The target is a calcineurin-like phosphoesterase domain-containing protein from the Terrabacteria group.

Target sequence: MKILAISDIEEEYLWGNFAAEKLEGVELILSCGDLAPEYLEFLVTMTNVPLLYVHGNHDQKYDFRPPQGCVCIDGSTASVLGLRIAGLGGSMRYKEGSHMYTEEDMCRRARRLDRQIRRQGGLDVFLTHAPAAGWGDLEDRAHLGFRCFNDILERWQPDLMFHGHVHGSYVRELPTETEHDCGTRIINAFGRAETIWPREEGEKMEAKERK

Starting nanobody, numbered sequentially along its chain: QVQLVESGGALVQPGGSLRLSCAASGFTDNIYLMRWYRQAPGKEREWVAAILTGSGITTYEDSVKGRFTISRDDARNTVYLQMNSLKPEDTAVYYCAALELRIRRGGLIFDQYEHWGQGTQVTVSS

Folding the sequences together gives this model.
């Protein structure tokens, strides 16, 4: 299964200059948030690919204008094409508004999500807006990762975690992909990222290091 | 229960115009997208134009952009394809489709369903 993850930047490569070959073989689109609902709608009108999303911290418009034909999994689980996925949107709170949380508030959401993951029998993909603490976050309040995301990763060991929120141009040494101590591949989908699920045998972190 | 019936296909000269209609019955609030597809002889079916049923946002395949216009009449449950500046390459059977998003278990599982019409023949020839 080829997965397209998107976040934070409406890519002109897709939106302004769309061609069907650009999404060739993509079977699932996952949005990590901070995208215009019109962009998500464009992708579902141009393709017949399922699109699931969580909210970013700038997505208050979604509260009144959710994207048609897209499925919100913020705070919930979904089963799609045999993929077990769970989502937690939003960022660390730095001002008033929806889709921003303290660590304590996110921990309550994560505990409710954990029960849902247990009921579905496990987790293949964790979809977030903010990163997990220590895994692609920054030191300023708005870009702190959540510690409770690490609890979900360690407990369920999904193959993949996608997040956005943190742009690599602000931190040049920040990798777009890393491997969590639990074995989960963590992918920063700022802009776009493509990956294959399930991972091919022998394509662990070692294959990535041979460059 | 969703049924789609296309009409308006005809033989037309290059540079001519046609308007295709797709009459829908059994339409539900779960229909989020209407599309026109076409299939030329010996080729795979390709999408042509799409319209979101709620917002009315439209999208077009590049070869028809600026020549074709998709629109919807909510009162008549009908989707139209206005085709201008027709070319021999536009010769095909044109199909209307409706995409339905069904969510099960209160949003935990979703299914997409495609509903298709029978098609209408458009022939562009001198």
């Amino acid at each position: 299964m080829k997965i397209l993850a998107i976040s934070d930047i409406e890519e002109e490569y897709l939106w302004g200059n769309f061609a069907a070959e650009k999404l060739e073989g993509v079977e699932l689109i996952l949005s990590c948030g901070d995208l215009a609902p019109e962009y998500l709608e464009f992708l579902v009108t141009m393709t017949n690919v399922p699109l699931l999303y969580v909210h970013g911290n700038h997505d208050q418009k979604y509260d009144f204008r959710p994207p048609q034909g897209c499925v919100c999994i913020d705070g919930s689980t979904a089963s799609v094409l045999g993929l077990r996925i769970a989502g937690l949107g939003g960022s660390m709170r730095y001002k008033e508004g929806s889709h921003m949380y303290t660590e304590e508030d996110m921990c309550r959401r994560a505990r409710r999500l954990d029960r849902q993951i247990r009921r579905q029998g496990g987790l293949d993909v964790f979809l977030t807006h903010a990163p997990a603490a220590g895994w692609g976050d920054l030191e300023d309040r708005a870009h702190l990762g959540f510690r409770c995301f690490n609890d979900i990763l360690e407990r369920w060991q999904p193959d993949l975690m996608f997040h956005g929120h943190v742009h690599g141009s602000y931190v040049r040494e920040l990798p777009t992909e890393t491997e969590h101590d639990c074995g989960t591949r963590i992918i920063n989908a700022f802009g776009r990222a493509e990956t294959i699920w399930p991972r091919e045998e022998g394509e662990k972190m070692e294959a990535k290091e041979r460059k | 229960q969703v049924q789609l019936v296309e009409s308006g296909g005809a033989l037309v000269q290059p540079g001519g115009s046609l308007r295709l209609s797709c009459a829908a019955s059994g339409f539900t609030d779960n229909i989020y997208l209407m599309r026109w597809y076409r299939q030329a002889p010996g080729k795979e079916r390709e999408w042509v134009a799409a319209i979101l049923t709620g917002s009315g946002i439209t999208t077009y395949e590049d070869s028809v952009k600026g020549r074709f216009t998709i629109s919807r009449d909510d009162a008549r449950n009908t989707v139209y394809l206005q085709m201008n500046s027709l070319k021999p390459e536009d010769t095909a059977v044109y199909y209307c489709a409706a995409l339905e998003l069904r969510i099960r278990r209160g949003g935990l599982i979703f299914d997409q369903y495609e509903h298709w019409g029978q098609g209408t023949q458009v022939t562009v020839s001198s």

Every structure and binding outcome here comes from a computed prediction, not a measurement.

## Trial 1: E114Y

The starting design served as the current lead, and E114Y replaced its CDR3 residue Glu114, which hydrogen-bonded to the target's Asn48. Swapping in tyrosine was predicted to leave an about equally good binder. Tyr114 kept the bond and also packed against Asn48, to no evident benefit, so the lead stayed as it was.

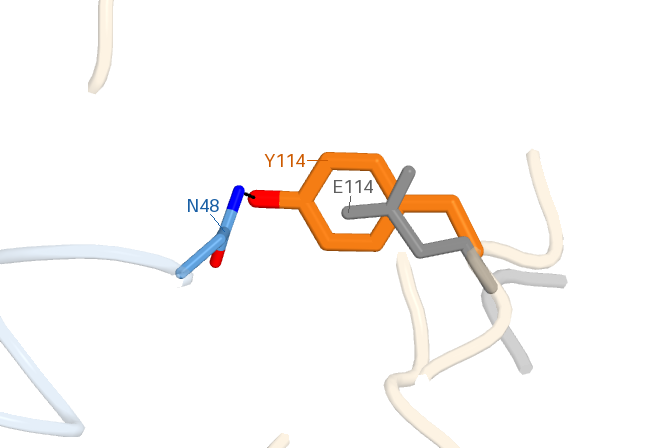
E114Y beside the target's Asn48, with the old side chain in gray, the new one in orange and the target in blue. Dashes in these pictures mark polar contacts in a single prediction; some don't hold up in repeat predictions, and the text doesn't count them.

## Trial 2: L33E+R35Q+Q112H

In CDR1, Leu33 rested on the target's Thr45, and Arg35 hydrogen-bonded to the target backbone at Val44 and Thr45. CDR3's Gln112 only grazed the target's Asn48 and Pro50. Compared with the current lead, L33E+R35Q+Q112H was predicted to reduce affinity sharply.

No reliable binding pose emerged. Putting a charge at a packing position and shortening a hydrogen-bond donor could both have hurt, but the effects could not be separated.

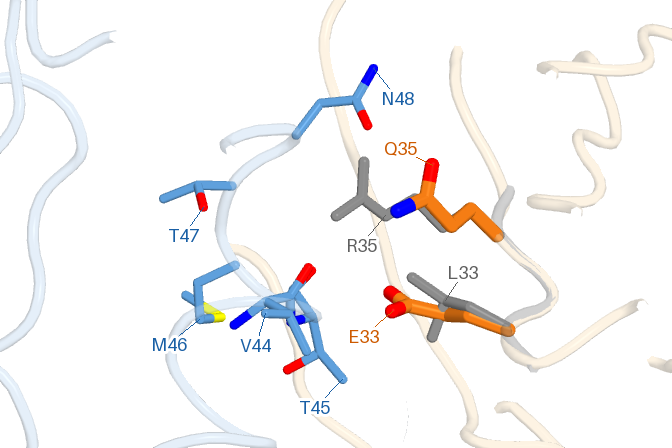
R35Q and L33E, laid onto the earlier design's pose, with target residues Val44 through Asn48.

## Trial 3: L52H+S55K+Q112N

The binder's Leu52, in CDR2, lay against the target's Glu41 and Thr45, while Ser55 made a backbone hydrogen bond to the target's Gln68. Both were replaced, along with the peripheral Gln112. The modelled L52H+S55K+Q112N complex bound far less tightly than the current lead.

Its pose was too uncertain to read. Losing leucine's nonpolar packing was one possible cause.

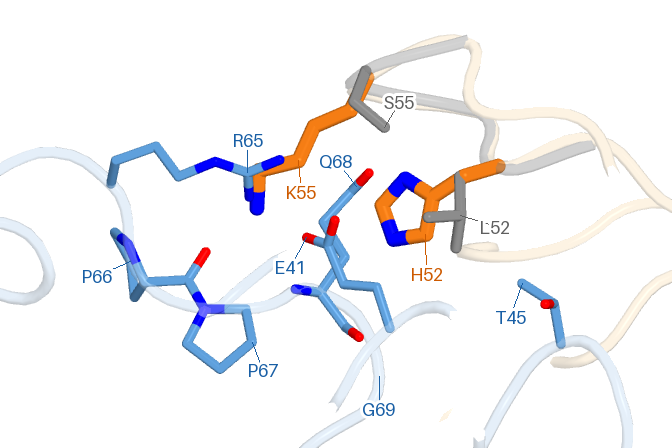
L52H and S55K, laid onto the earlier design's pose, near the target's Glu41, Thr45 and Gln68.

## Trial 4: S55I

S55I changed only the serine whose backbone bonded to the target's Gln68. This binder was predicted to underperform the current lead, and it could not be placed with confidence. A bulky, branched side chain may have suited this polar spot less well than a small hydroxyl-bearing one.

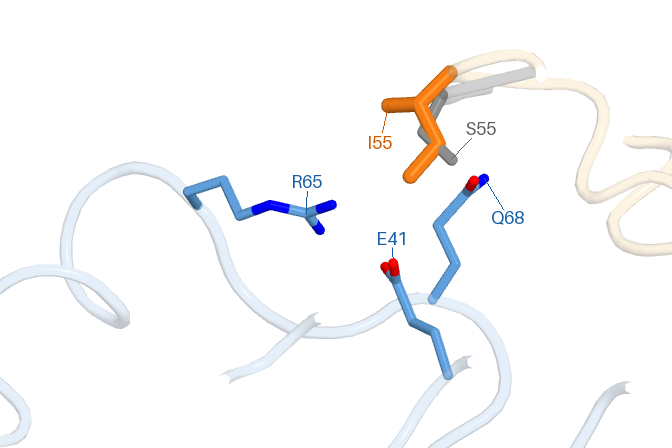
S55I, laid onto the earlier design's pose, with the target's Glu41, Arg65 and Gln68.

## Trial 5: F110I

Phe110 in CDR3 leaned on the target's Val71. With F110I, predicted binding was far better, and the variant became the current lead.

Ile110 nestled among the target's Leu52, Val71, Ala78 and Val80, and its backbone hydrogen-bonded to that of Ser79. The smaller side chain probably fitted this hydrophobic patch better than a ring, letting the loop settle against the target's strand. Elsewhere, the binder's Tyr32 reached the target's Val44, Ile57 met the target's Glu41, and Ser55 traded its bond to Gln68 for one to Glu41.

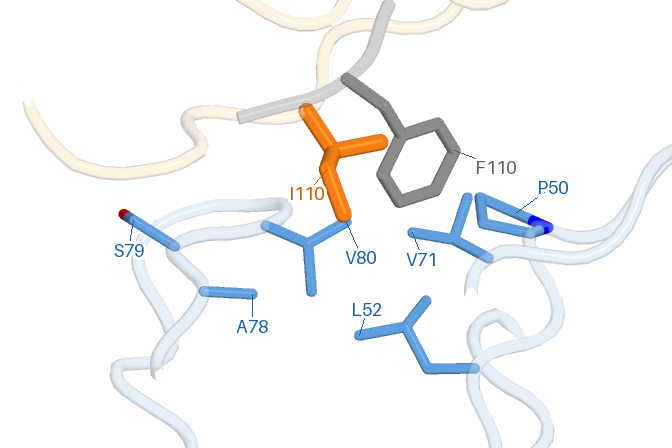
F110I among the target's Leu52, Val71, Ala78, Ser79 and Val80.

## Trial 6: L33A

L33A trimmed the CDR1 leucine that sat on Thr45 in a target helix. The swap was predicted to leave a weaker binder than the current lead.

Ala33 made no lasting contact, and the binder's Ala50 and Ile57 lost their packing on the same helix. A methyl group was probably too short to fill the space, and new contacts from the binder's Ser55 and Gln112 did not compensate.

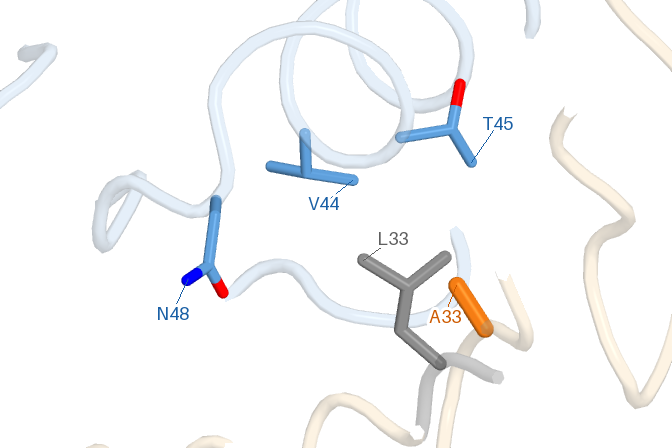
L33A with the target's Val44, Thr45 and Asn48.

## Trial 7: R35I

In the current lead, Arg35 hydrogen-bonded to the backbone of the target's Thr45 and both bonded to and packed against Asn48. R35I was predicted to reduce affinity greatly.

Ile35 still touched Asn48 but formed no hydrogen bonds to the target. That suggested arginine's value lay in its long reach and polar tip, which a hydrocarbon side chain could not supply.

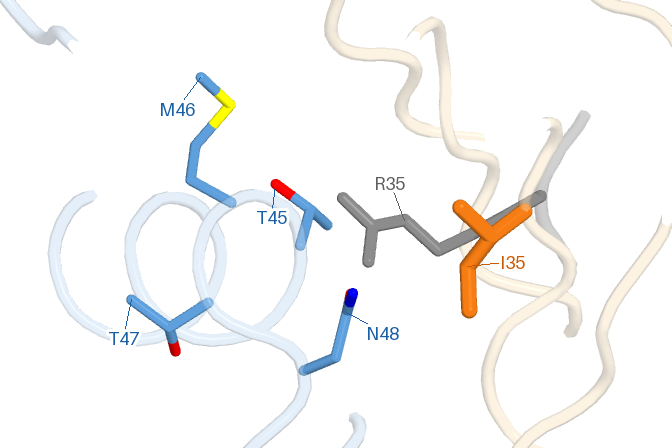
R35I facing target residues Thr45 through Asn48.

## Trial 8: A50G

A50G removed the methyl group with which CDR2's Ala50 touched the target's Thr45. The resulting complex was computed to bind less tightly than the current lead.

Gly50 had no stable contact, and the binder's Thr59 lost its hydrogen bond to Thr45, although CDR2 gained bonds to the target's Gln68. Even this small side chain apparently helped seat the binder on the helix.

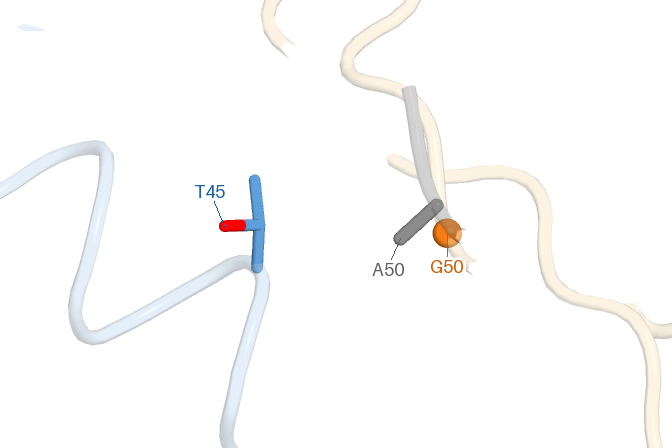
A50G next to the target's Thr45.

## Trial 9: L99N

Leu99 in CDR3 packed against the target's Asn48, and L99N put a polar side chain of similar size there. In the prediction, this binder roughly matched the current lead, and it was not carried forward.

Asn99 kept the packing and added a hydrogen bond to Asn48, which the binder's Tyr32 and Leu33 now also contacted. Ala50, however, lost touch with the target's Thr45, perhaps offsetting those gains.

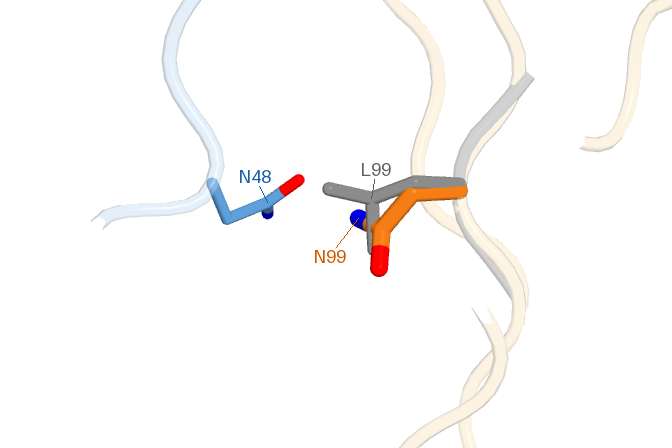
L99N beside the target's Asn48.

## Trial 10: L99T

L99T replaced the same leucine on the target's Asn48 with a smaller polar residue. The predicted consequence for complex formation was a gain, and the current lead now carried F110I+L99T.

Thr99 packed against Asn48 and hydrogen-bonded to it. Asparagine had done that too, so the bond alone could not explain the result. Threonine's compact shape may have mattered: the binder's Ala50 stayed on the target's Thr45, while Gly54 and Ser55 gained backbone bonds to the target's Gln68.

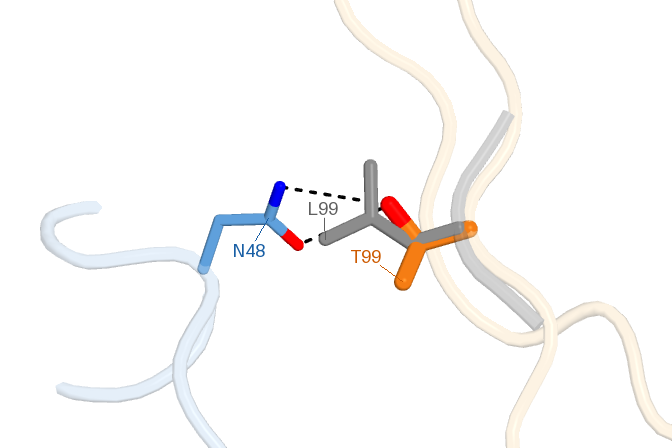
L99T beside the target's Asn48.

## Trial 11: A50H+L108F+I110L

Ala50 touched the target's Thr45, Leu108 and Ile110 paired with the backbone of the target's Ser79, and Ile110 filled the neighboring hydrophobic patch. With A50H+L108F+I110L, binding was expected to be far poorer than the current lead's.

The variant had no dependable pose. Histidine may have crowded the helix, or leucine may have fitted the patch less well than isoleucine, but no single substitution could be blamed.

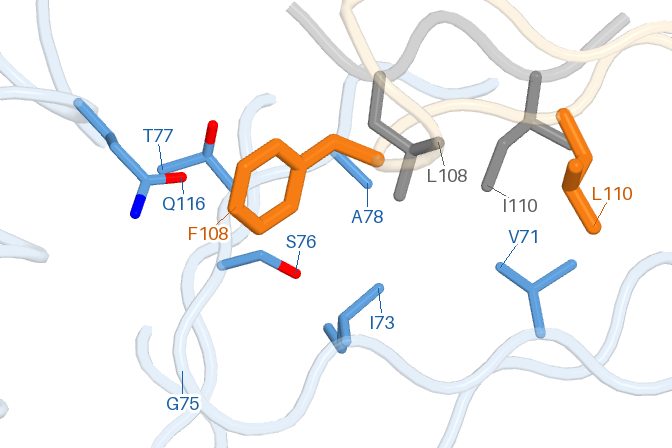
I110L and L108F, laid onto the earlier design's pose, near the target's Val71, Ile73, Thr77 and Ala78.

## Trial 12: L108V

Leu108 held the target's Ser79 through a backbone-to-backbone hydrogen bond. Swapping in valine was predicted to give an about equally good binder, so the current lead stood. Val108 made the same bond, consistent with a contact that did not need leucine's side chain.

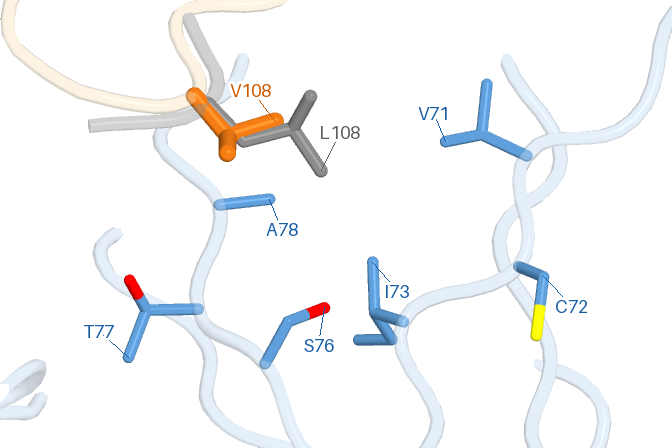
L108V near the target's Val71, Ile73, Ser76, Thr77 and Ala78.

## Trial 13: I57Y+L108R+I109S

CDR2's Ile57 packed against the target's Glu41. In CDR3, Leu108 bonded to the backbone of the target's Ser79, which Ile109 merely brushed. I57Y+L108R+I109S was predicted to enhance affinity, and all three substitutions joined the current lead.

Tyr57 spanned the target's Glu41 and Phe42, while Arg108 and Ser109 kept their predecessors' contacts. At the target's Gln68, packing by Ser55 replaced the backbone bonds from Gly54 and Ser55. The ring's wider coverage of the helix was a plausible contributor, though this trial did not isolate it.

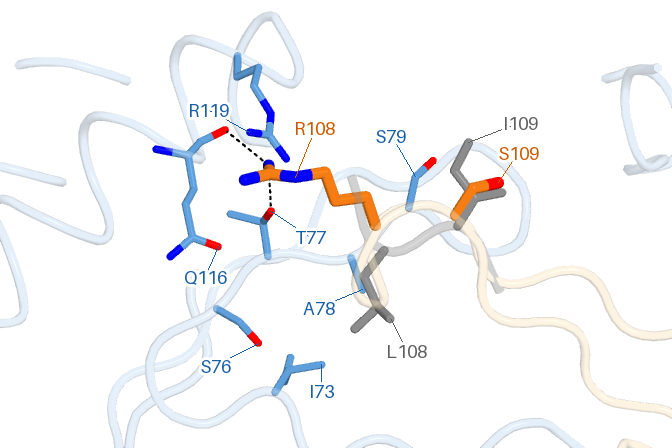
L108R and I109S with target residues Ser76 through Ser79, Gln116 and Arg119.

## Trial 14: R35D+G54N+I103V

Arg35 now bonded to the target backbone at Thr45 and Met46 and lay against Asn48. Gly54 skimmed the target's Gln68, and CDR3's Ile103 rested on the target's Val71. The modelled R35D+G54N+I103V complex bound far less tightly than the current lead.

No trustworthy pose was found. Aspartate's short, negative side chain cannot donate hydrogen bonds to backbone carbonyls, making it a likely contributor, though the other substitutions may also have hurt.

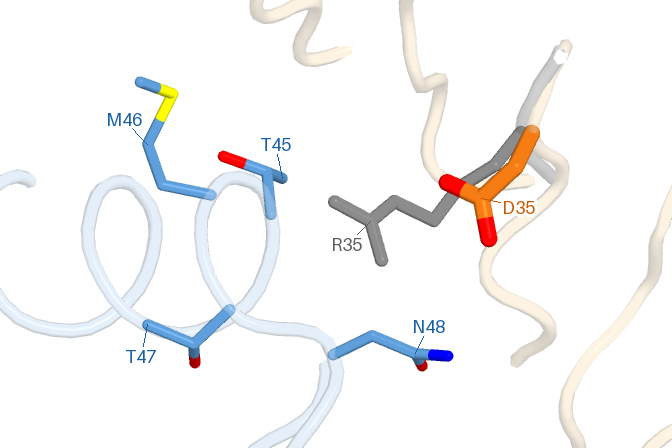
R35D, laid onto the earlier design's pose, with target residues Thr45 through Asn48.

## Trial 15: R35N+Y57K+R102K

This trial changed Arg35, with its bonds to the target backbone, and Tyr57, which covered the target's Glu41 and Phe42. It also changed CDR3's Arg102, which had no consistent contact. The binder with R35N+Y57K+R102K was predicted to underperform the current lead.

Asn35 scarcely reached the target's Asn48, Lys57 only grazed the helix, and Lys102 remained unengaged. The loss probably came from position 35, position 57 or both.

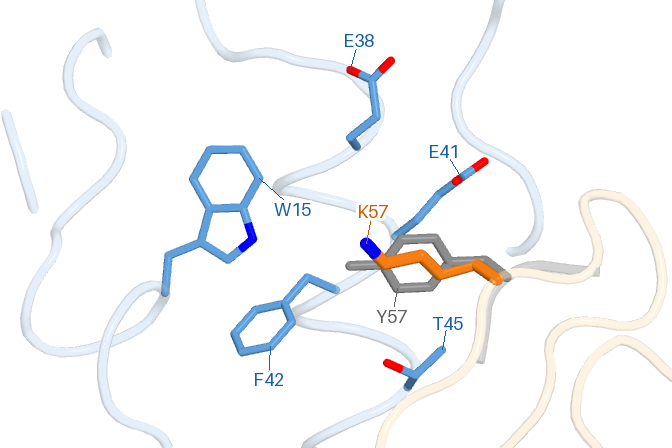
Y57K with the target's Trp15, Glu38, Glu41, Phe42 and Thr45.

## Trial 16: G54S

G54S added a small side chain to the CDR2 glycine that lightly touched the target's Gln68. The predicted consequence was a large loss of binding relative to the current lead.

Ser54 packed against Gln68, so the contacts did not explain the drop. Glycine can adopt backbone angles that strain other residues, and the loop may have relied on that freedom.

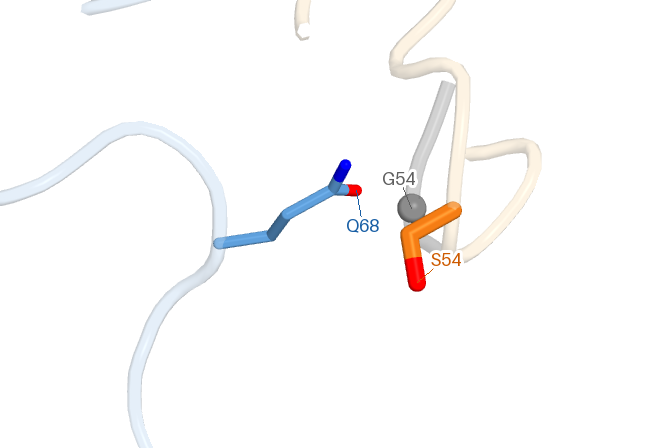
G54S beside the target's Gln68.

## Trial 17: R108I

Arg108 paired through its backbone with the target's Ser79. With R108I, binding was expected to be poorer than the current lead's.

Ile108 kept that bond, leaving no lost contact to account for the result. Since leucine and valine had performed alike in an earlier lead, a long, charged side chain may have suited this position better than an aliphatic one.

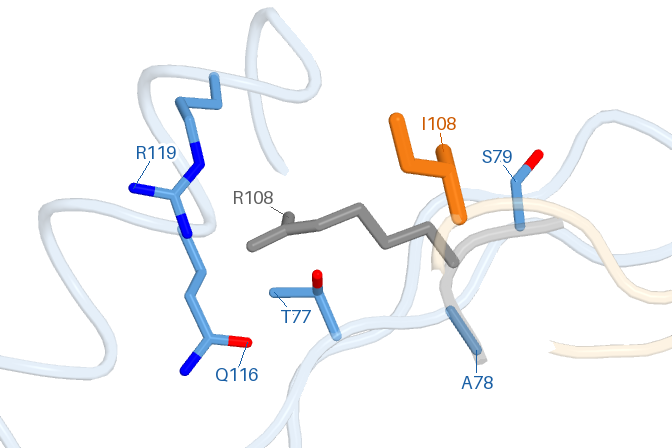
R108I with the target's Thr77, Ala78, Ser79, Gln116 and Arg119.

## Trial 18: G54Q

G54Q put a longer polar residue in place of Gly54, at the fringe of the target's Gln68. The swap was predicted to leave a weaker binder than the current lead.

Gln54 packed against Gln68 and made a backbone hydrogen bond to it. The binder's Thr53 and Ser55 also gained bonds there, though Ser55 lost its packing. Glutamine cost less than the smaller serine had, so a backbone preference for glycine seemed a likelier explanation than simple crowding.

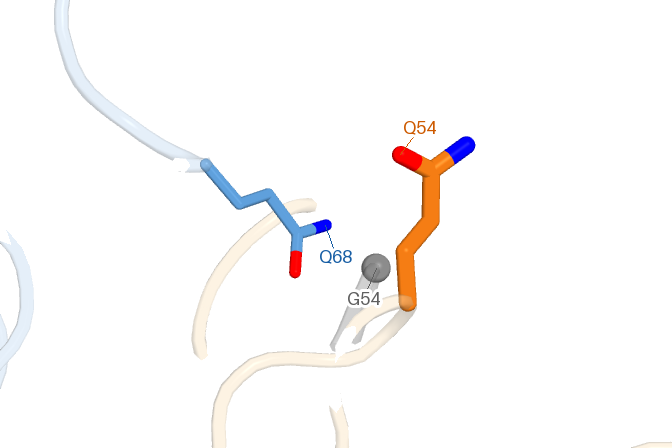
G54Q beside the target's Gln68.

## What this target wants from a binder

The best design overall was I57Y+L99T+L108R+I109S+F110I, which had a confidently modelled interface and was predicted to bind far better than the start.

Final sequence: QVQLVESGGALVQPGGSLRLSCAASGFTDNIYLMRWYRQAPGKEREWVAAILTGSGYTTYEDSVKGRFTISRDDARNTVYLQMNSLKPEDTAVYYCAATELRIRRGGRSIDQYEHWGQGTQVTVSS

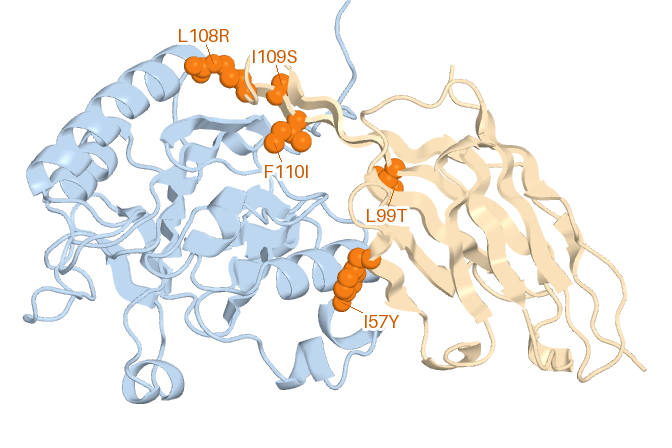
The whole final complex, with the target in pale blue, the binder in pale orange and the side chains that differ from the start as orange spheres.

Along the target's helix from Glu41 to Met46, the predictions favored close packing by the binder's Leu33, Trp47, Ala50, Leu52, Tyr57 and Thr59, with Arg35 reaching in to hydrogen-bond to the backbone. Just beyond it, the target's Asn48 was best served by a compact, polar threonine at binder position 99, and accepted either glutamate or tyrosine at 114.

The target's hydrophobic patch of Leu52, Val71, Ala78 and Val80 favored isoleucine at binder position 110, the only single substitution to give a large predicted gain. Binder positions 108 and 110 paired with the backbone of the target's Ser79, and arginine was preferred to isoleucine at 108 for reasons the contacts did not reveal.

The predictions argued against replacing the binder's Arg35 or Gly54, trimming Leu33 or Ala50, or putting isoleucine at 55. Extra hydrogen bonds to the target's Gln68 appeared in several variants with weaker predicted binding, so a new contact was worth judging alongside whatever the substitution gave up.